# Designing a minibinder for an archaeal phospholipid:diacylglycerol acyltransferase

Target sequence, possibly a single domain of the protein: MANITIKEVSEKNIPIILGLLYELGRPKPQNDSDVDSFRKLVKKYIIDSDKKIHVAMLDDTKIVGMVSMMFLSRLNRDTSEMYIPELVVLEKYHCQGIGKKLVNSCISLAKENHCHRIRLESGNQRKESHQFYKHLGFEQSALSFTMNLD

Starting binder: SEEEDEELSEEDLELKEEADKTYNRLMFRFVRTSIKLESGEDDGKDEKKGEEIYEQMEDFVEKYGPIDPEGAEMMRNSMEEIRKLIAEAKAKR

Co-folded model of the target and the binder:
């Protein structure tokens, strides 16, 4: 059985995060200059006090998944909410409870920060993801609307 | 103090920056290649890329290990992983 531990991302993990995102159709750096630019963007994310990234480590050496988090404030409450824009687990490691461990680490952190809720979006056609989140206690509560500004 | 800030020579600071850039480039390539090897879509091309990455990581450890010991440890762990993935990919063919 694989030993999975959840840790806060470190600066040494940034190129690994970029590689994971690249293979999932995220930003695709084309050269060393692009890699440096995206590294700086990820570094700004992780040093931002309102953002966090956790990683799932297999046997304390290999990153096999990640989750990103934002703490958001709205004018209608004096507590924040957590938003989860990215949850990624490498396909080979699906169905091993890794996603659950990553989300549970988000729940723990949200409670420590006195958030009143956690929110995320999952595309309408992603029925397996919908079931995953429902099993974790999330409720489908609203529609998301998008306007393309290209 | 300011003297502690000067413990690293100008050459050592340049070497550390070079190591940082090399580390990020190699680790990025390592992850991309590892995912492709694990996918089972390998036609031998990714195995050759993996072998090249392994050699470049050996070079990193030798050249930058003293100034970036954490980076060197990451490279050693990654070298073990990519060697395993190459062997597994060959066994599937």
């Amino acid at each position: 059985m694989a030993n999975i531990t959840i840790k806060e991302v470190s600066e040494k993990n940034i190129p690994i995060i970029l590689g994971l995102l690249y293979e999932l159709g995220r930003p695709k750096p084309q050269n060393d200059s692009d890699v440096d630019s995206f590294r700086k963007l990820v570094k700004k994310y992780i040093i931002d006090s309102d953002k966090k990234i956790h990683v799932a480590m297999l046997d304390d050496t290999k990153i096999v998944g990640m989750v990103s988090m934002m703490f958001l404030s709205r004018l209608n409450r004096d507590t924040s909410e957590m938003y989860i824009p990215e949850l990624v687990v490498l396909e080979k490691y699906h169905c091993q409870g890794i996603g659950k461990k990553l989300v549970n680490s988000c729940i723990s952190l949200a409670k420590e920060n006195h958030c009143h809720r956690i929110r995320l979006e999952s595309g309408n056609q992603r029925k397996e993801s919908h079931q995953f989140y429902k099993h974790l206690g999330f409720e489908q509560s609203a529609l998301s609307f998008t306007m393309n500004l290209d | 103090s300011e003297e502690e800030d000067e413990e690293l020579s100008e050459e050592d600071l340049e070497l550390k920056e070079e190591a940082d850039k090399t580390y990020n480039r190699l680790m990025f390539r390592f992850v991309r290649t590892s995912i492709k090897l694990e996918s089972g879509e390998d036609d031998g091309k990714d195995e050759k890329k993996g072998e090249e990455i392994y050699e470049q990581m050996e070079d990193f450890v030798e050249k930058y290990g003293p100034i970036d010991p954490e980076g060197a440890e990451m490279m050693r762990n990654s070298m073990e992983e990519i060697r395993k993935l190459i062997a597994e990919a060959k066994a599937k063919r």

Every structure here is a computed model, and every gain, loss or lack of change is an estimate rather than a measurement.

## The contact with target K62

The first mutant changes E to K at position 81, in the binder's third helix, and predicted binding is much weaker. E81 lies against target K62 and forms a salt bridge with it. The mutant yields no reliable docked structure, plausibly because the charge reversal turns attraction into repulsion.

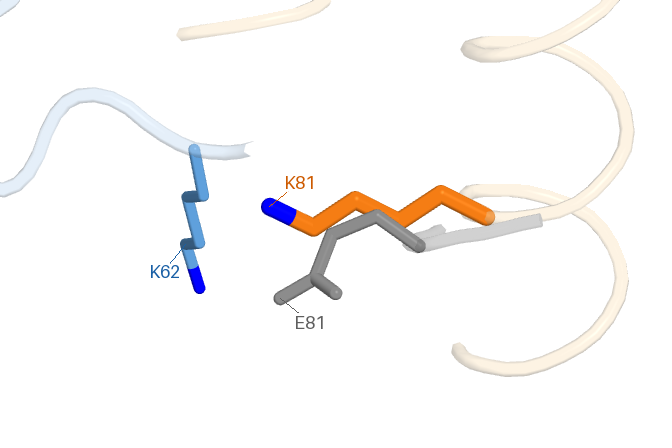
E to K at position 81 with target K62, showing the old side chain in gray, the new one in orange and target residues in blue. Dashes in these pictures mark polar contacts in a single prediction; the text counts only contacts that most of the models share.

## The first helix around target P15

F to I at position 28 underperforms the starting design in silico. The phenylalanine ring rests on target L18, G19, Y22 and V35, whereas isoleucine reaches only P15. The smaller, branched side chain probably cannot cover this hydrophobic patch.

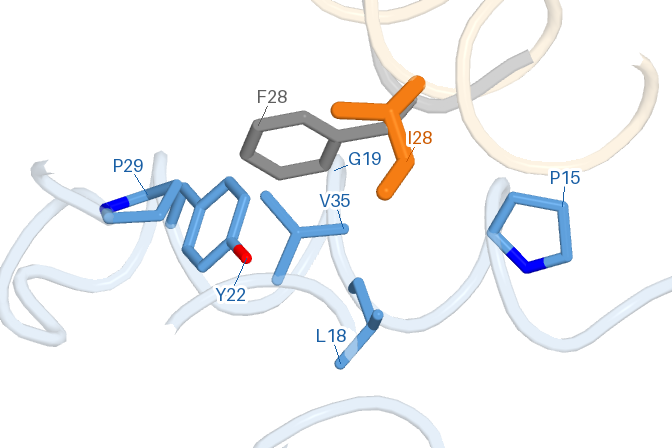
F to I at position 28, with target P15, L18, G19, Y22, P29 and V35.

Y to L at position 23 is predicted to be highly deleterious. Binder Y23 packs against target K12 and P15 and hydrogen-bonds to the K12 backbone. With leucine, which has neither ring nor hydroxyl, the complex cannot be modelled with confidence.

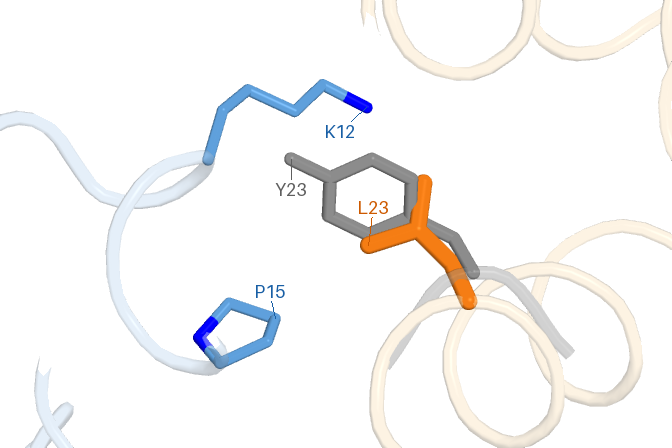
Y to L at position 23, with target K12 and P15.

With Y to D at position 23, predicted affinity also decreases sharply. The binder adopts another pose, in which the aspartate forms a salt bridge with target K100 and a hydrogen bond with H135. Since neither a hydrophobic nor an acidic replacement serves, tyrosine's combination of ring and hydroxyl seems to anchor the original pose.

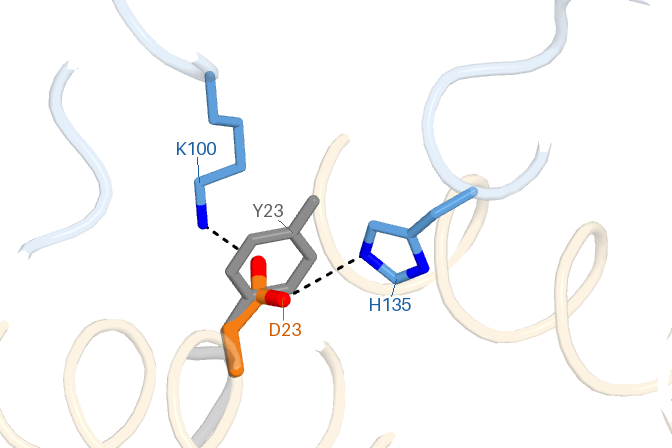
Y to D at position 23, with the old binder laid onto the new pose and target K100 and H135 drawn.

## The loop beside target K12

D to V at position 68 is predicted to be damaging. This binder loop residue forms a salt bridge with target K12, and valine keeps no lasting contact in its place. Binder E81 also stops packing against target K62, so the cost may extend beyond the loop.

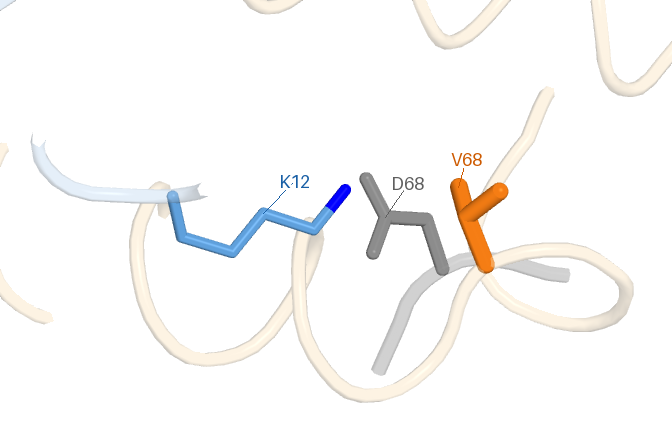
D to V at position 68, with target K12.

## The first helix along target I16 to E23

For V to N at position 31, predicted binding is far weaker. Valine sits on target I16, G19 and L20, while asparagine only grazes I16 and G19. Binder M27 loses target I16, and binder R32 and I35 lose their salt bridge and packing, respectively, with target E23. The polar amide appears to fit poorly and unsettle its neighbors.

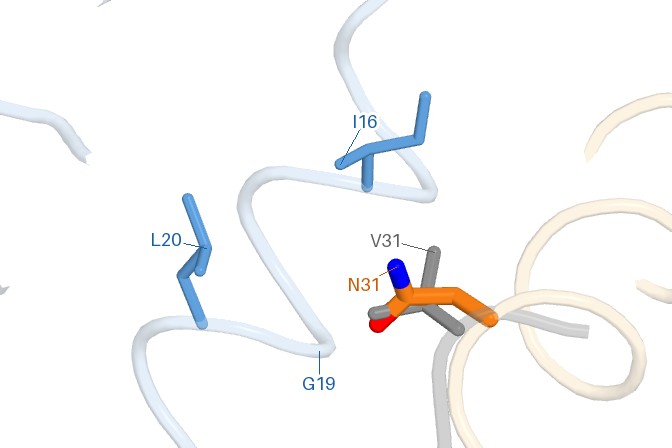
V to N at position 31, with target I16, G19 and L20.

K to R at position 36 outperforms the starting design in silico and becomes the running best. Lysine hardly reaches target E23, but arginine packs against it and forms a salt bridge, perhaps helped by its longer reach and broad guanidinium group. Binder R32 also settles against target G19.

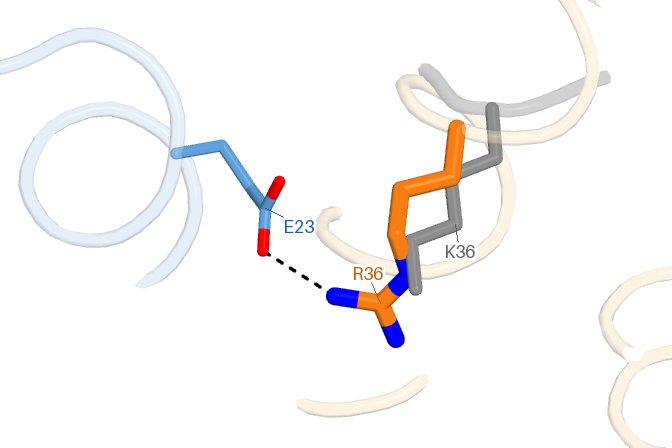
K to R at position 36, with target E23.

R to E at position 36 is predicted to be neutral relative to the new running best. Glutamate makes no persistent target contact, and binder R32 stops packing against target G19 and E23. Salt bridges appear elsewhere, from binder D20 to target R39 and from binder R25 to target D36, and may compensate. A positive charge at 36 therefore looks dispensable, although the running best keeps its arginine.

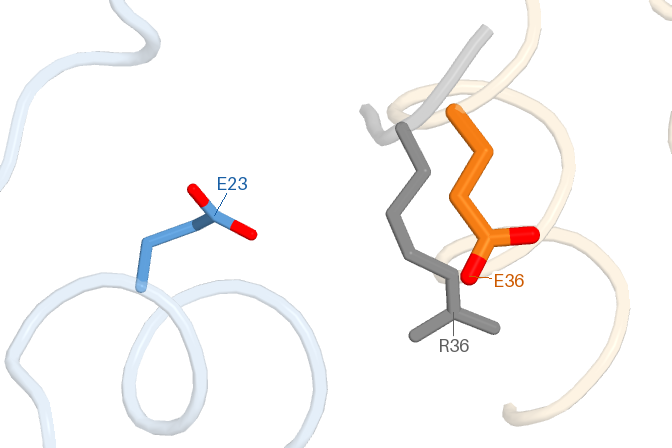
R to E at position 36, with target E23.

Predicted affinity decreases with F to Y at position 28. The ring still meets target L18, G19 and V35 but loses Y22, and binder R32 no longer packs against target G19 and E23. Together with the isoleucine result, this suggests a close-fitting site that wants a ring but has trouble accommodating a hydroxyl.

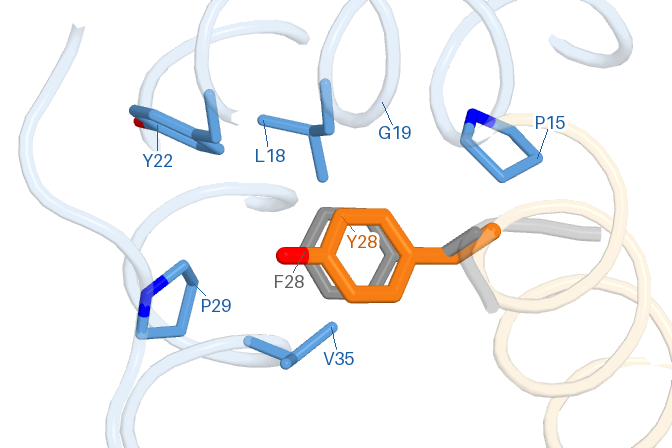
F to Y at position 28, with target P15, L18, G19, Y22, P29 and V35.

## The loops and the end of the first helix

G to E at position 44 underperforms the running best in silico. Neither residue holds a contact with the target, so the contacts offer no explanation. The binder loop may depend on glycine's backbone flexibility.

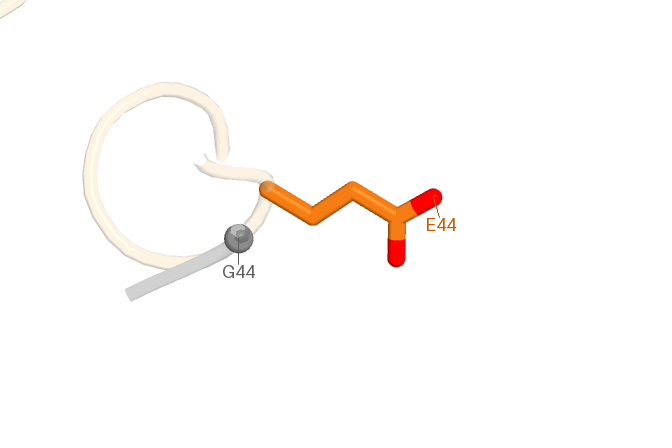
G to E at position 44, with no target residue near enough to draw.

Y in place of D at position 68 is predicted to be severely damaging. The salt bridge to target K12 gives way to a glancing contact, and binder E70 loses its packing against the same lysine. A bridge gained between binder D20 and target R39 does not make up for this. As with valine, the missing negative charge is a likely cause.

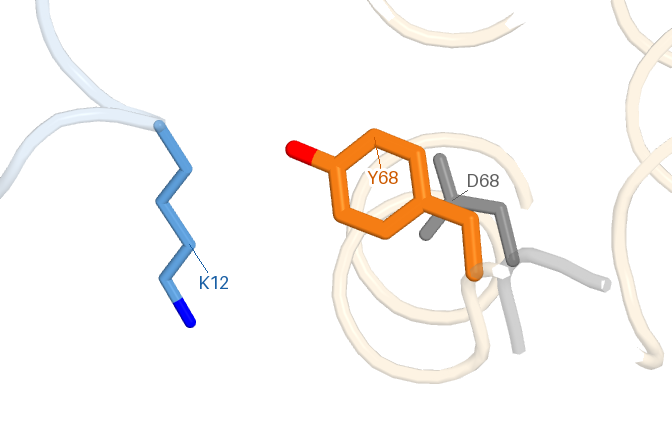
D to Y at position 68, with target K12.

E to T at position 38 gives weaker predicted binding. The salt bridge to target K62 is replaced by packing against K92, apparently a poor exchange. Binder R32 also loses its packing on target G19, and binder R36 its packing on target E23.

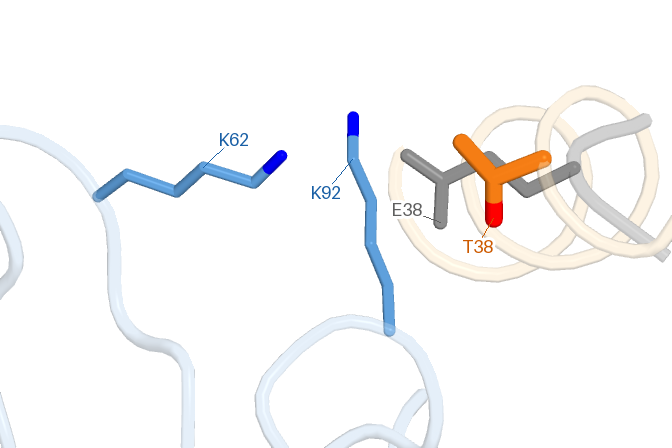
E to T at position 38, with target K62 and K92.

## The target-facing side of the first helix

Y to D at position 23, now made on the running best with R36, is again predicted to be highly deleterious. The tyrosine's contacts with target K12 and P15 vanish, and the binder shifts to a pose with the aspartate at target K100 and H135. Arginine at 36 evidently cannot hold the original pose without the tyrosine.

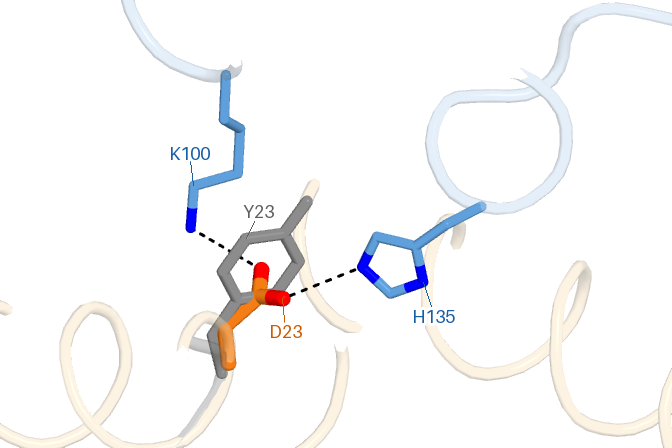
Y to D at position 23, with the old binder superimposed on the new pose beside target K100 and H135.

V to T at position 31 is predicted to be beneficial, and this mutant becomes the running best. Threonine keeps valine's packing against target I16 and G19 but gives up L20, so the contacts do not account for the gain. It shares valine's compact, beta-branched shape, which asparagine lacks, suggesting that shape matters more here than being strictly nonpolar.

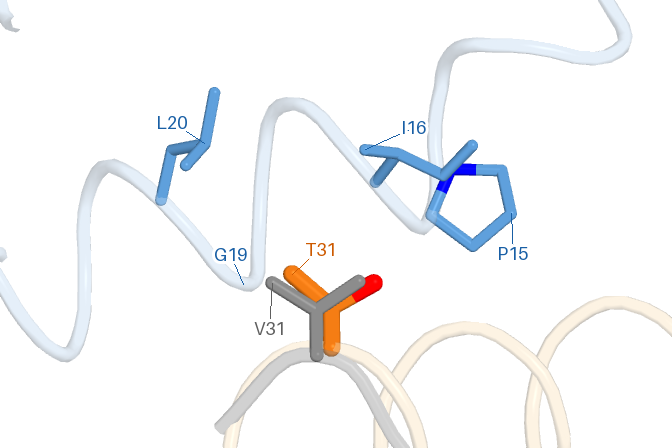
V to T at position 31, with target P15, I16, G19 and L20.

With N to D at position 24, predicted affinity decreases greatly. Asparagine packs against target R39. Aspartate keeps that contact and adds a salt bridge to it and packing against P15, but also brings its negative charge close to target D36. That repulsion may outweigh the new bridge. Elsewhere, binder M74 loses target K12, while binder E38 gains packing on target K92.

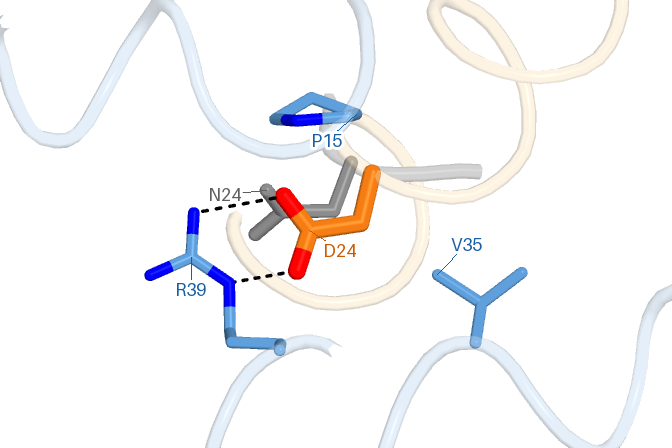
N to D at position 24, with target P15, V35 and R39.

## The first helix at positions 15 and 32

L to F at position 15 is predicted to be tolerated, with about the same outcome as the running best, and is not carried forward. Neither side chain engages the target, which is consistent with the lack of change.

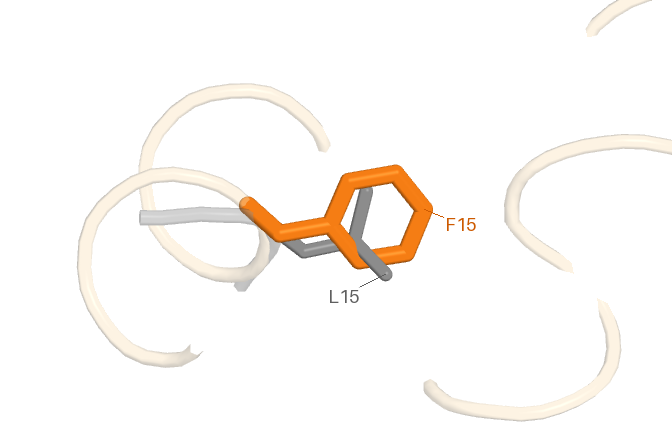
L to F at position 15, with no target residue close enough to show.

R to M at position 32 leads to weaker predicted binding. In the running best, this arginine packs against target G19, Y22 and E23 and forms salt bridges with target E23 and D32. Methionine retains only the G19 and Y22 packing, so the lost charge probably matters. Despite some new contacts elsewhere, binder F28, T31 and I35 also lose target Y22, G19 and L20, respectively.

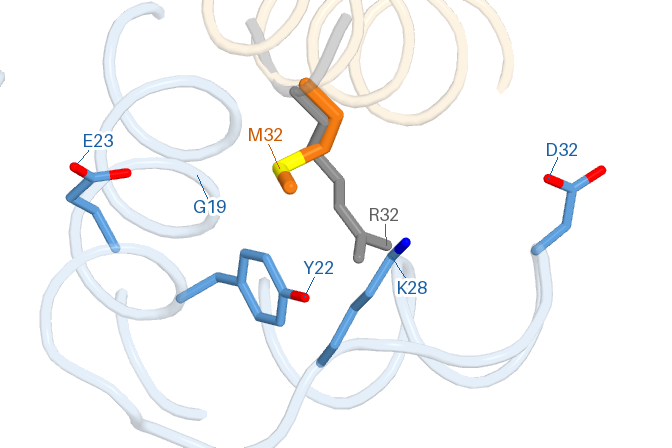
R to M at position 32, with target G19, Y22, E23, K28 and D32.

## The whole interface

The best design overall carries K to R at position 36 and V to T at position 31. Its predicted binding is much stronger than the starting design's, and its interface is modelled with confidence.

Final binder: SEEEDEELSEEDLELKEEADKTYNRLMFRFTRTSIRLESGEDDGKDEKKGEEIYEQMEDFVEKYGPIDPEGAEMMRNSMEEIRKLIAEAKAKR

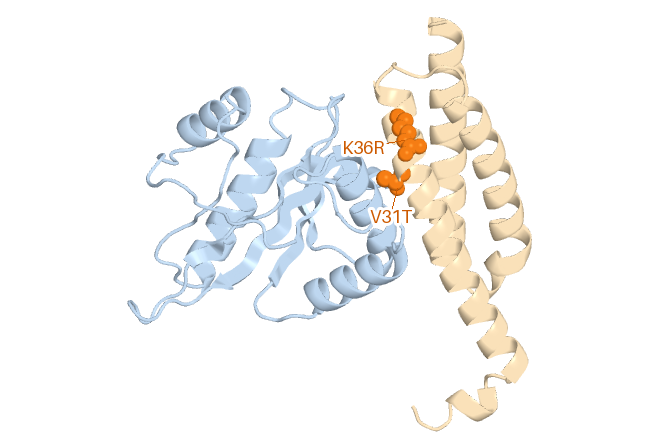
The final complex, with the target in pale blue, the binder in pale orange and the side chains that differ from the start as orange spheres.

The predictions favor a binder helix laid along the target helix running from K12 to L24. They favor tyrosine at binder position 23, to pack on target K12 and P15 and bond to the backbone, and phenylalanine at 28, to cover target L18, G19, Y22 and V35. Position 31 suits a small, beta-branched side chain against target I16 and G19, with threonine ahead of valine. Binder M27 and I35 add hydrophobic packing, though neither is varied here.

Around this core, the models prefer complementary charges: arginine at binder position 32 for target E23 and D32, aspartate at 68 for target K12, and glutamates at 38 and 81 for target K62. Position 36 is more permissive, with arginine ahead of lysine but roughly level with glutamate.

The predictions argue against replacing either aromatic anchor, putting asparagine at 31, removing or reversing the charges at 32, 38, 68 and 81, or exchanging the loop glycine at 44 for glutamate. They also favor neutral asparagine over aspartate at 24, where an acid that pairs with target R39 also comes close to target D36.